User: A tyrosine sits among aliphatic and acidic side chains on a helix of my target, a YCII-related domain-containing protein from Actinomycetes. How does my nanobody meet that site?

Target: MFVVLLQYTAPESEIDAQLVDHYEWVTQHYDAGDFIAAGHRHPRSGAVIIARAMSRGRLDAILATDPFALHKLVRYEVIEFQALRTIPELAKYADPLTPAAHK

Starting nanobody: QLQLVESGGGLVQAGGSLRLSCTASGSVNLIGWFRQGPGKEREFVAYINGDSGSIYYADSVKGRFTISRDNAKNTLYLQMNSLKSEDTAVYYCAALSWSLGGIPVWGKGTRVTVSS

Folding the sequences together gives this model.
Amino acid sequence: MFVVLLQYTAPESEIDAQLVDHYEWVTQHYDAGDFIAAGHRHPRSGAVIIARAMSRGRLDAILATDPFALHKLVRYEVIEFQALRTIPELAKYADPLTPAAHK
Amino acid sequence: QLQLVESGGGLVQAGGSLRLSCTASGSVNLIGWFRQGPGKEREFVAYINGDSGSIYYADSVKGRFTISRDNAKNTLYLQMNSLKSEDTAVYYCAALSWSLGGIPVWGKGTRVTVSS
Repeated sequence: MFVVLLQYTAPESEIDAQLVDHYEWVTQHYDAGDFIAAGHRHPRSGAVIIARAMSRGRLDAILATDPFALHKLVRYEVIEFQALRTIPELAKYADPLTPAAHK
Repeated sequence: QLQLVESGGGLVQAGGSLRLSCTASGSVNLIGWFRQGPGKEREFVAYINGDSGSIYYADSVKGRFTISRDNAKNTLYLQMNSLKSEDTAVYYCAALSWSLGGIPVWGKGTRVTVSS
């Protein structure tokens, strides 16, 4: 599972000009089952995306098509974590158990 | 269900003016105008950020177009002055509502034709 942090590196006017297109892109990947959750940060400084487990290369390819990336408006920080435990409503997004705890 | 209805498009001579209207059926956080010219991709025109009150214009329309809002009528306006042939497009209203999950909502568009 991934936490993707977007940090705005451009003025509010440039961000707002791309905001509808960015949320269309989020909706595409949300409907495709790539994204679990997405929203803007508070106070306003960027966005957060929670992505399903996938290869890092696939995630990077998805992020490269973000209107914010295409217009160079943000810096990305990607945190991969193993979702060992979730609430019941999110159990289908929990990572599969690995065979070896000593990996 | 948020709905957006545009009006005010038409045929106008170069140098003329039109005013577009967009009425929203509910509350919005960011609302603005896009346009799509013949054979072109859809492009940003202007926004109002309803949360901050900030107004933004594309460089191609700065000084010629003015965006404004009537909150009592839940209506967004685009005053288009000094129209040029390159302003010929279908103009779309678009909005985001955070209470509706930030899924973009689009109007059906209103056609503007600028003749020489």

Model: The tyrosine is the target's Y23, which forms a hydrophobic patch with L19 and V20. The binder covers it with L30, F34, L96, W98, P104 and W106. Nearby, binder R42 forms salt bridges with target D21 and E24, and binder N49 hydrogen-bonds to target D16. All structures and binding effects here are computed predictions, not laboratory measurements.

User: Binder G50 has no stable contact with the target. Does G50L compromise binding relative to the start?

Model: No, it is a predicted improvement, and this becomes the working design. L50 makes no lasting contact either, so the contacts don't explain the gain.

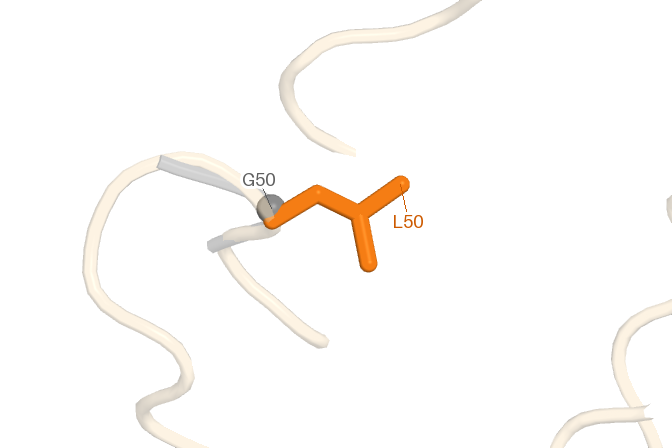
G50L is shown with the old residue in gray and the new in orange, with no target residue (blue in other close-ups) near enough to draw. Here and below, any dashes link polar atoms that lie close in one sampled model; a bond that most other predictions lack is treated as absent in the text.

User: Binder P104 rests on target V20, Y23 and E24. Describe the change in predicted affinity from P104F.

Model: Predicted affinity falls sharply, and no reliable binding pose emerges. An aromatic ring may be too bulky here, so the proline stays.

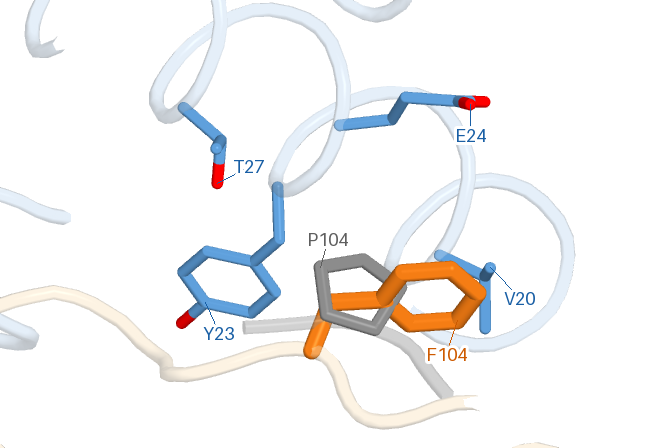
P104F is shown with target V20, Y23, E24 and T27.

User: Binder Y47 lies against target D16 and A17. We are choosing what to keep, so should Y47R bind worse than the working design?

Model: Yes, it is predicted to bind worse. Arginine lies against D16, forms a salt bridge with it and hydrogen-bonds to the backbone of target S13. Those bonds may not repay the cost of confining a long, charged side chain.

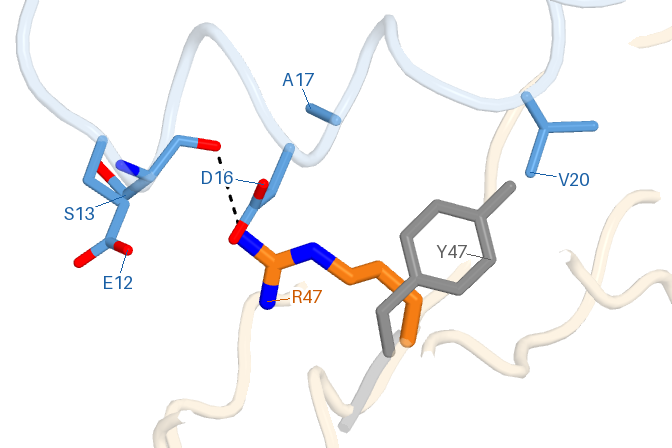
Y47R is shown with target S13, D16 and A17.

User: Y47 remains on D16 and A17, then, while binder G102 grazes target Y23. If we introduce Y47N+G102L, should the binder improve?

Model: Yes, improvement is expected, and both mutations join G50L in the working design. N47 hydrogen-bonds to the D16 backbone, and L102 covers target Y23 and H40. Binder A94 now meets target V20, while binder W98 leaves Y23. The gain could come from the compact polar contact, the added hydrophobic cover, or both.

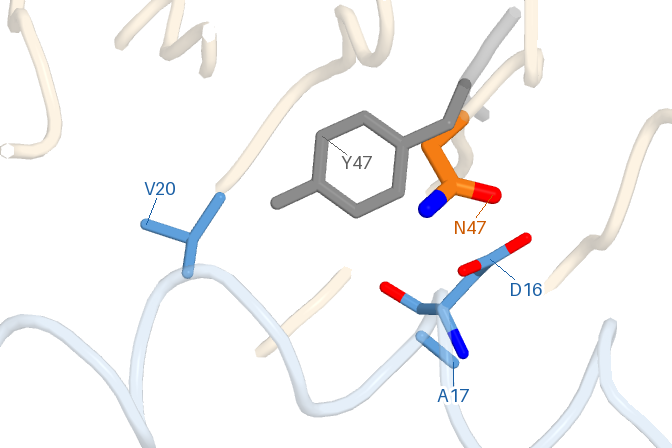
Y47N is shown with target D16, A17 and V20.

User: Binder L30 touches target D16 and L19, and binder L96 touches L19, V20 and Y23. Does L30V+L96Y compromise binding?

Model: Yes, severely in the prediction, which yields no dependable pose. Valine may leave a gap or tyrosine may crowd the helix, but this step cannot separate them.

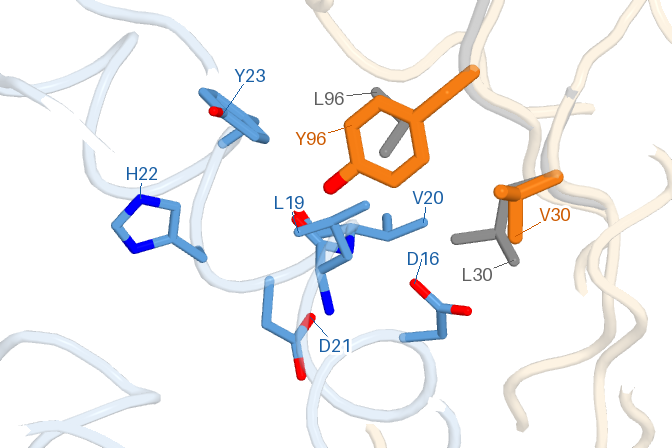
L30V+L96Y is overlaid on the earlier pose, beside target D16, L19, V20 and Y23.

User: Binder L102 covers target Y23 and H40, and P104 meets V20, Y23 and E24. How does predicted affinity change with L102H+P104V?

Model: It falls. H102 keeps Y23 but loses H40, and V104 keeps V20 and Y23 but loses E24. The pair probably covers the patch less well.

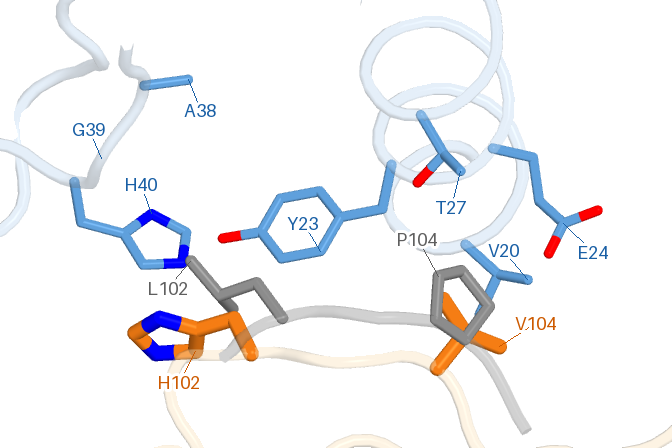
L102H+P104V is shown with target V20, Y23, E24 and H40.

User: Binder A94 sits on target V20, and L96 on L19, V20 and Y23. Should A94M+L96Y bind worse than the design we are keeping?

Model: Yes, it is expected to bind far worse, and the binder cannot be placed with confidence. Both side chains grow, which suggests crowding around V20.

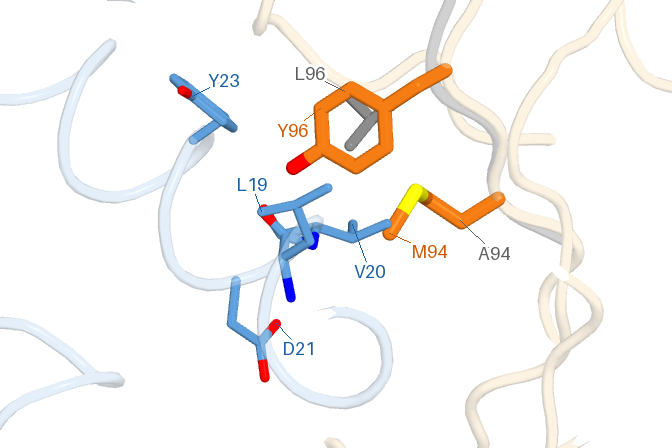
A94M+L96Y is overlaid on the earlier pose, beside target L19, V20 and Y23.

User: Binder S54 only brushes target S13. If we introduce S54W, should we expect improvement?

Model: No, expect a decline. Tryptophan finds no steady partner on the target, so its large ring probably adds exposed surface with nothing gained.

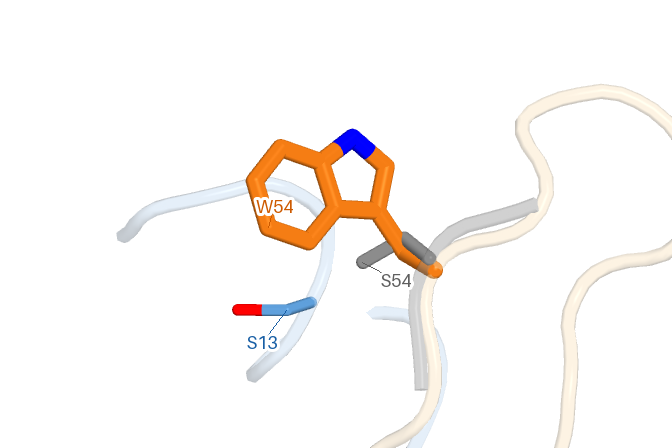
S54W is shown with target S13.

User: Binder N49 hydrogen-bonds to target D16, and L96 contacts L19, V20 and Y23. Does N49R+L96M compromise binding?

Model: Yes, modelled binding weakens. M96 keeps the same partners. R49 forms salt bridges with target E12 and D16 but also approaches target R44. That repulsion may offset the bridges, though the more flexible methionine could also contribute.

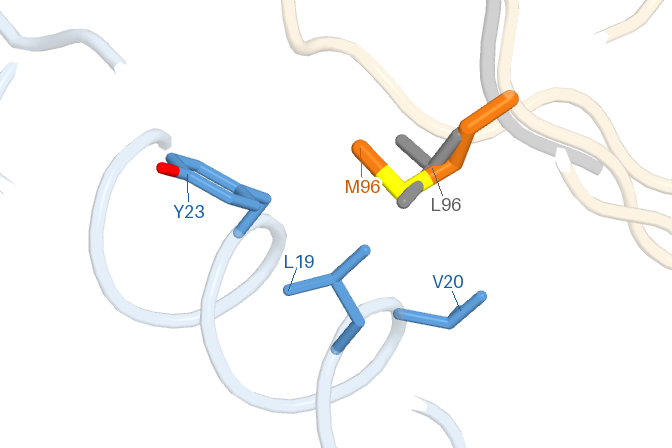
L96M is shown with target L19, V20 and Y23.

User: Binder L30 lies on target D16 and L19, and P104 on V20, Y23 and E24. Describe the effect of L30F+P104R.

Model: Predicted affinity drops steeply, with no trustworthy pose. A charge on the hydrophobic patch or extra bulk at position 30 could be responsible.

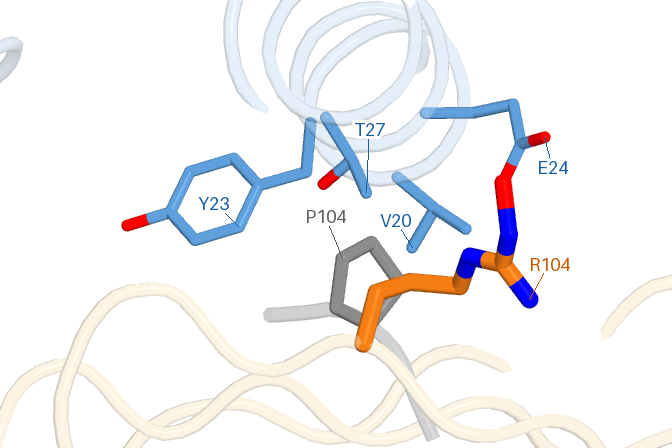
P104R is shown with target V20, Y23, E24 and T27.

User: Binder L102 and P104 share target Y23, with the first also on H40 and the second on V20 and E24. Should L102H+P104N bind worse than the working design?

Model: Yes, far worse by prediction, and no convincing complex forms. This differs from the milder L102H+P104V only at position 104, which suggests that polar asparagine suits the patch less than valine does.

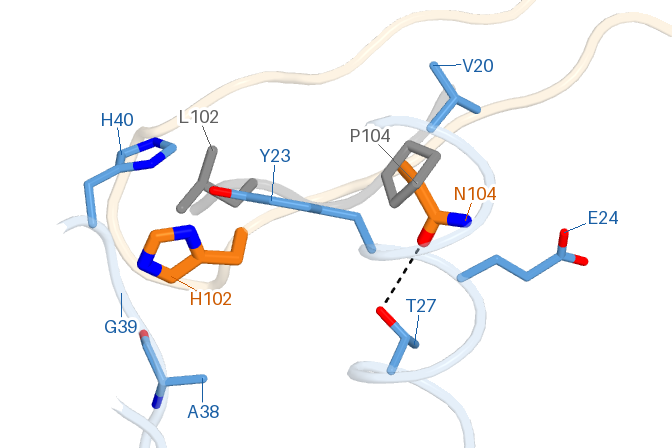
L102H+P104N is shown with target V20, Y23, E24 and H40.

User: Binder L96 and P104 both press on target V20 and Y23, and reach L19 and E24 respectively. Would L96I+P104F improve the binder?

Model: No, expect a large decline, with the pose left uncertain. P104F did similar damage alone, so this step says little about isoleucine.

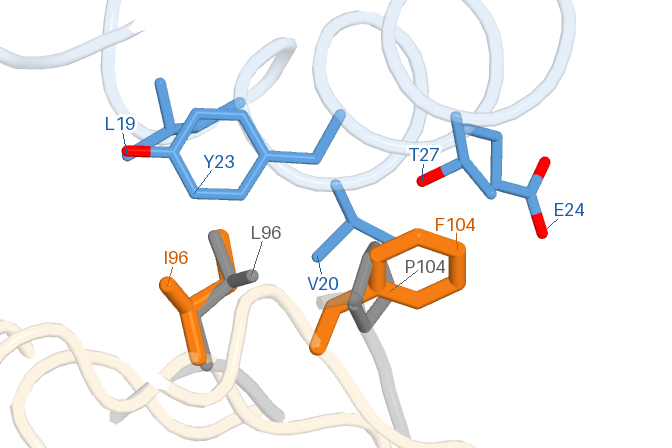
L96I+P104F is shown with target L19, V20, Y23 and E24.

User: Binder L102 spans target Y23 and H40. Does L102V compromise binding?

Model: No, predicted binding roughly matches the working design, which keeps its leucine. Valine holds Y23 and gives up H40, so reaching H40 from here appears dispensable.

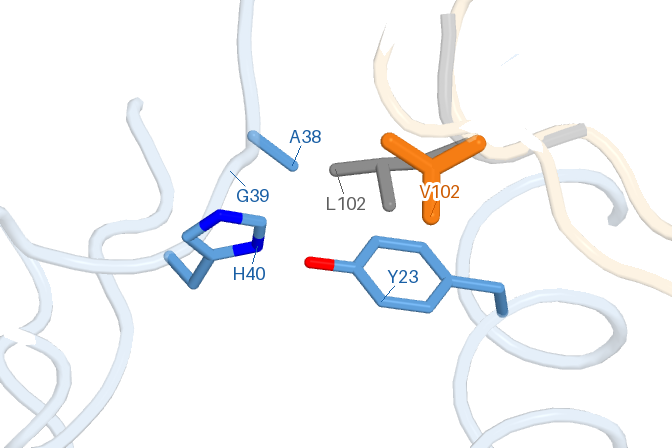
L102V is shown with target Y23, A38 and H40.

User: Binder L30 meets target D16 and L19, and binder Y56 lies along target S13, E14 and A17. What happens to predicted affinity with L30Y+Y56R?

Model: It falls a long way. Y30 contacts D16, L19 and V20 and hydrogen-bonds to the D16 backbone, while R56 retains only A17. Bulk at 30 or the new charge at 56 may be at fault, but the contacts don't settle it.

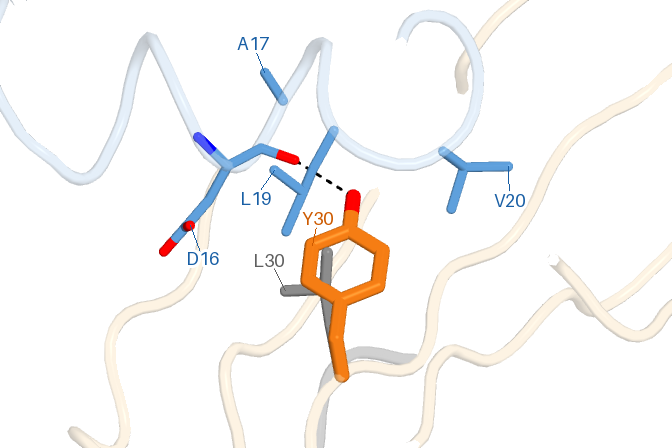
L30Y is shown with target D16, A17, L19 and V20.

User: Binder A94 rests against target V20. Should A94M alone bind worse than the design we are keeping?

Model: Yes, it is predicted to be much worse, with no reliable pose. Methionine is enough to cause this, probably because the space against V20 is tight. The earlier A94M+L96Y result therefore cannot be pinned on the tyrosine.

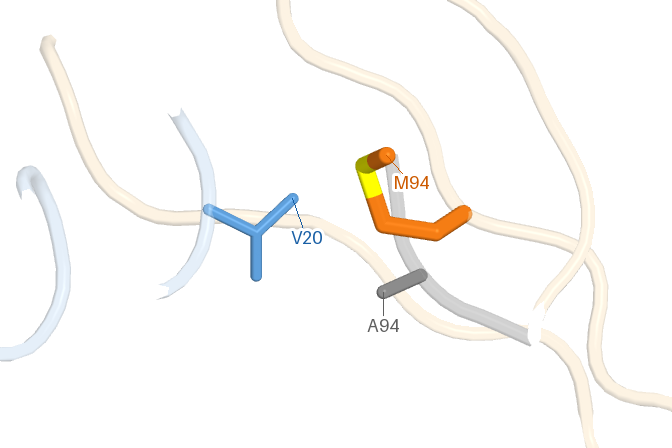
A94M is shown with target V20.

User: Binder N47 bonds to the backbone of target D16, and L102 covers Y23 and H40. If we introduce N47D+L102K, should the binder improve?

Model: No, expect a steep decline. D47 only skims D16 and A17, while K102 still lies on Y23 and H40. Aspartate lacks asparagine's side-chain hydrogen-bond donor and brings negative charge toward D16, and lysine puts a charge where leucine was. Either could plausibly hurt.

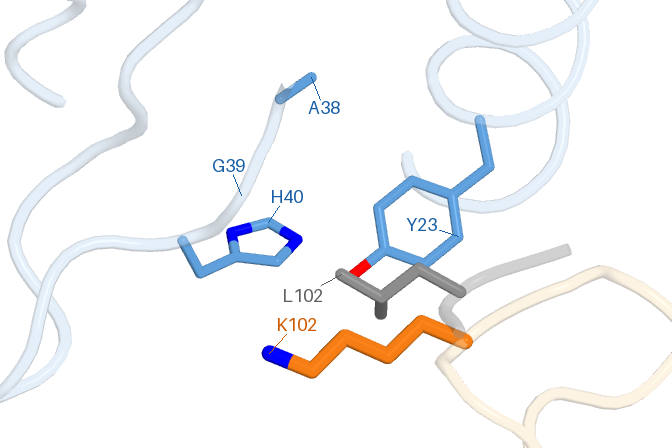
L102K is shown with target Y23, A38 and H40.

User: Binder Y56 touches target S13, E14 and A17, and P104 touches V20, Y23 and E24. Does Y56V+P104L compromise binding?

Model: No, it is a predicted improvement, and both mutations enter the working design. V56 touches only S13, and L104 keeps proline's partners. Binder L102 gains target A38, while binder W106 stops packing against E24 but keeps its hydrogen bond. Leucine may fill the space without phenylalanine's rigid bulk, though neither mutation is tested alone.

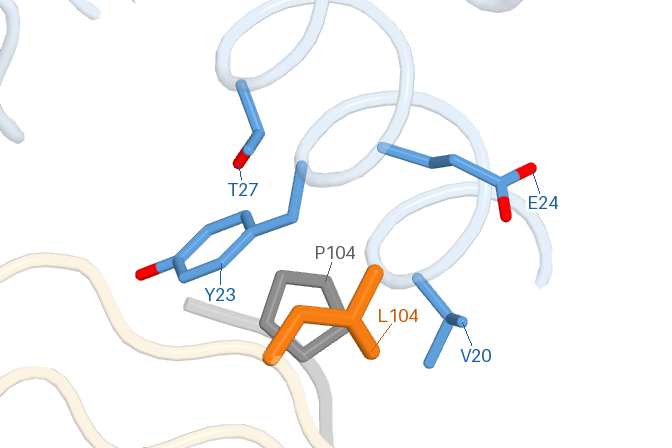
P104L is shown with target V20, Y23, E24 and T27.

User: Which design is best overall?

Model: The one carrying Y47N+G50L+Y56V+G102L+P104L. It is predicted to bind far better than the start, with moderate confidence in the modelled interface.

Final nanobody: QLQLVESGGGLVQAGGSLRLSCTASGSVNLIGWFRQGPGKEREFVANINLDSGSIVYADSVKGRFTISRDNAKNTLYLQMNSLKSEDTAVYYCAALSWSLGLILVWGKGTRVTVSS

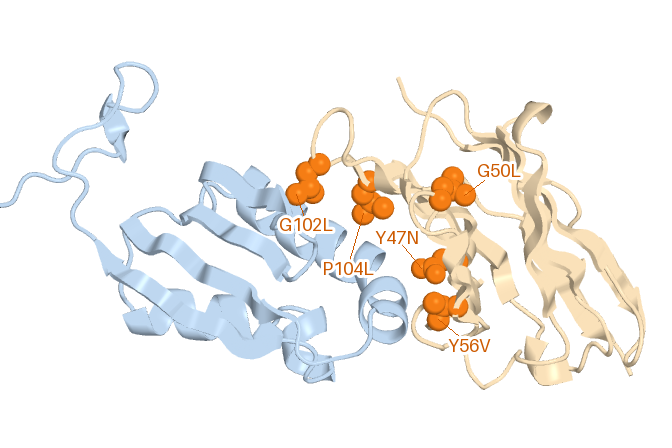
The final complex is shown with the target in pale blue, the binder in pale orange and the side chains that differ from the start as orange spheres.

User: What does this target want from a binder?

Model: The predictions favor closely fitted hydrophobic cover over target L19, V20 and Y23. On the binder, that means a small alanine at 94, leucines at 96 and 104, and leucine or valine at 102, surrounded by the aromatic F34, W98 and W106, which were never varied.

Along the target's acidic residues, they favor neutral asparagines at binder 47 and 49 to hydrogen-bond with D16, while the unchanged R42 pairs with D21 and E24. Leucine is favored at binder 30 and, for no evident contact reason, at 50, and valine serves at 56.

They disfavor methionine at 94, phenylalanine or asparagine at 104, tryptophan at 54, and arginine at 47 despite its salt bridge. Paired mutations also argue, less firmly, against replacing L30 or L96 and against adding charge at 49, 56, 102 or 104.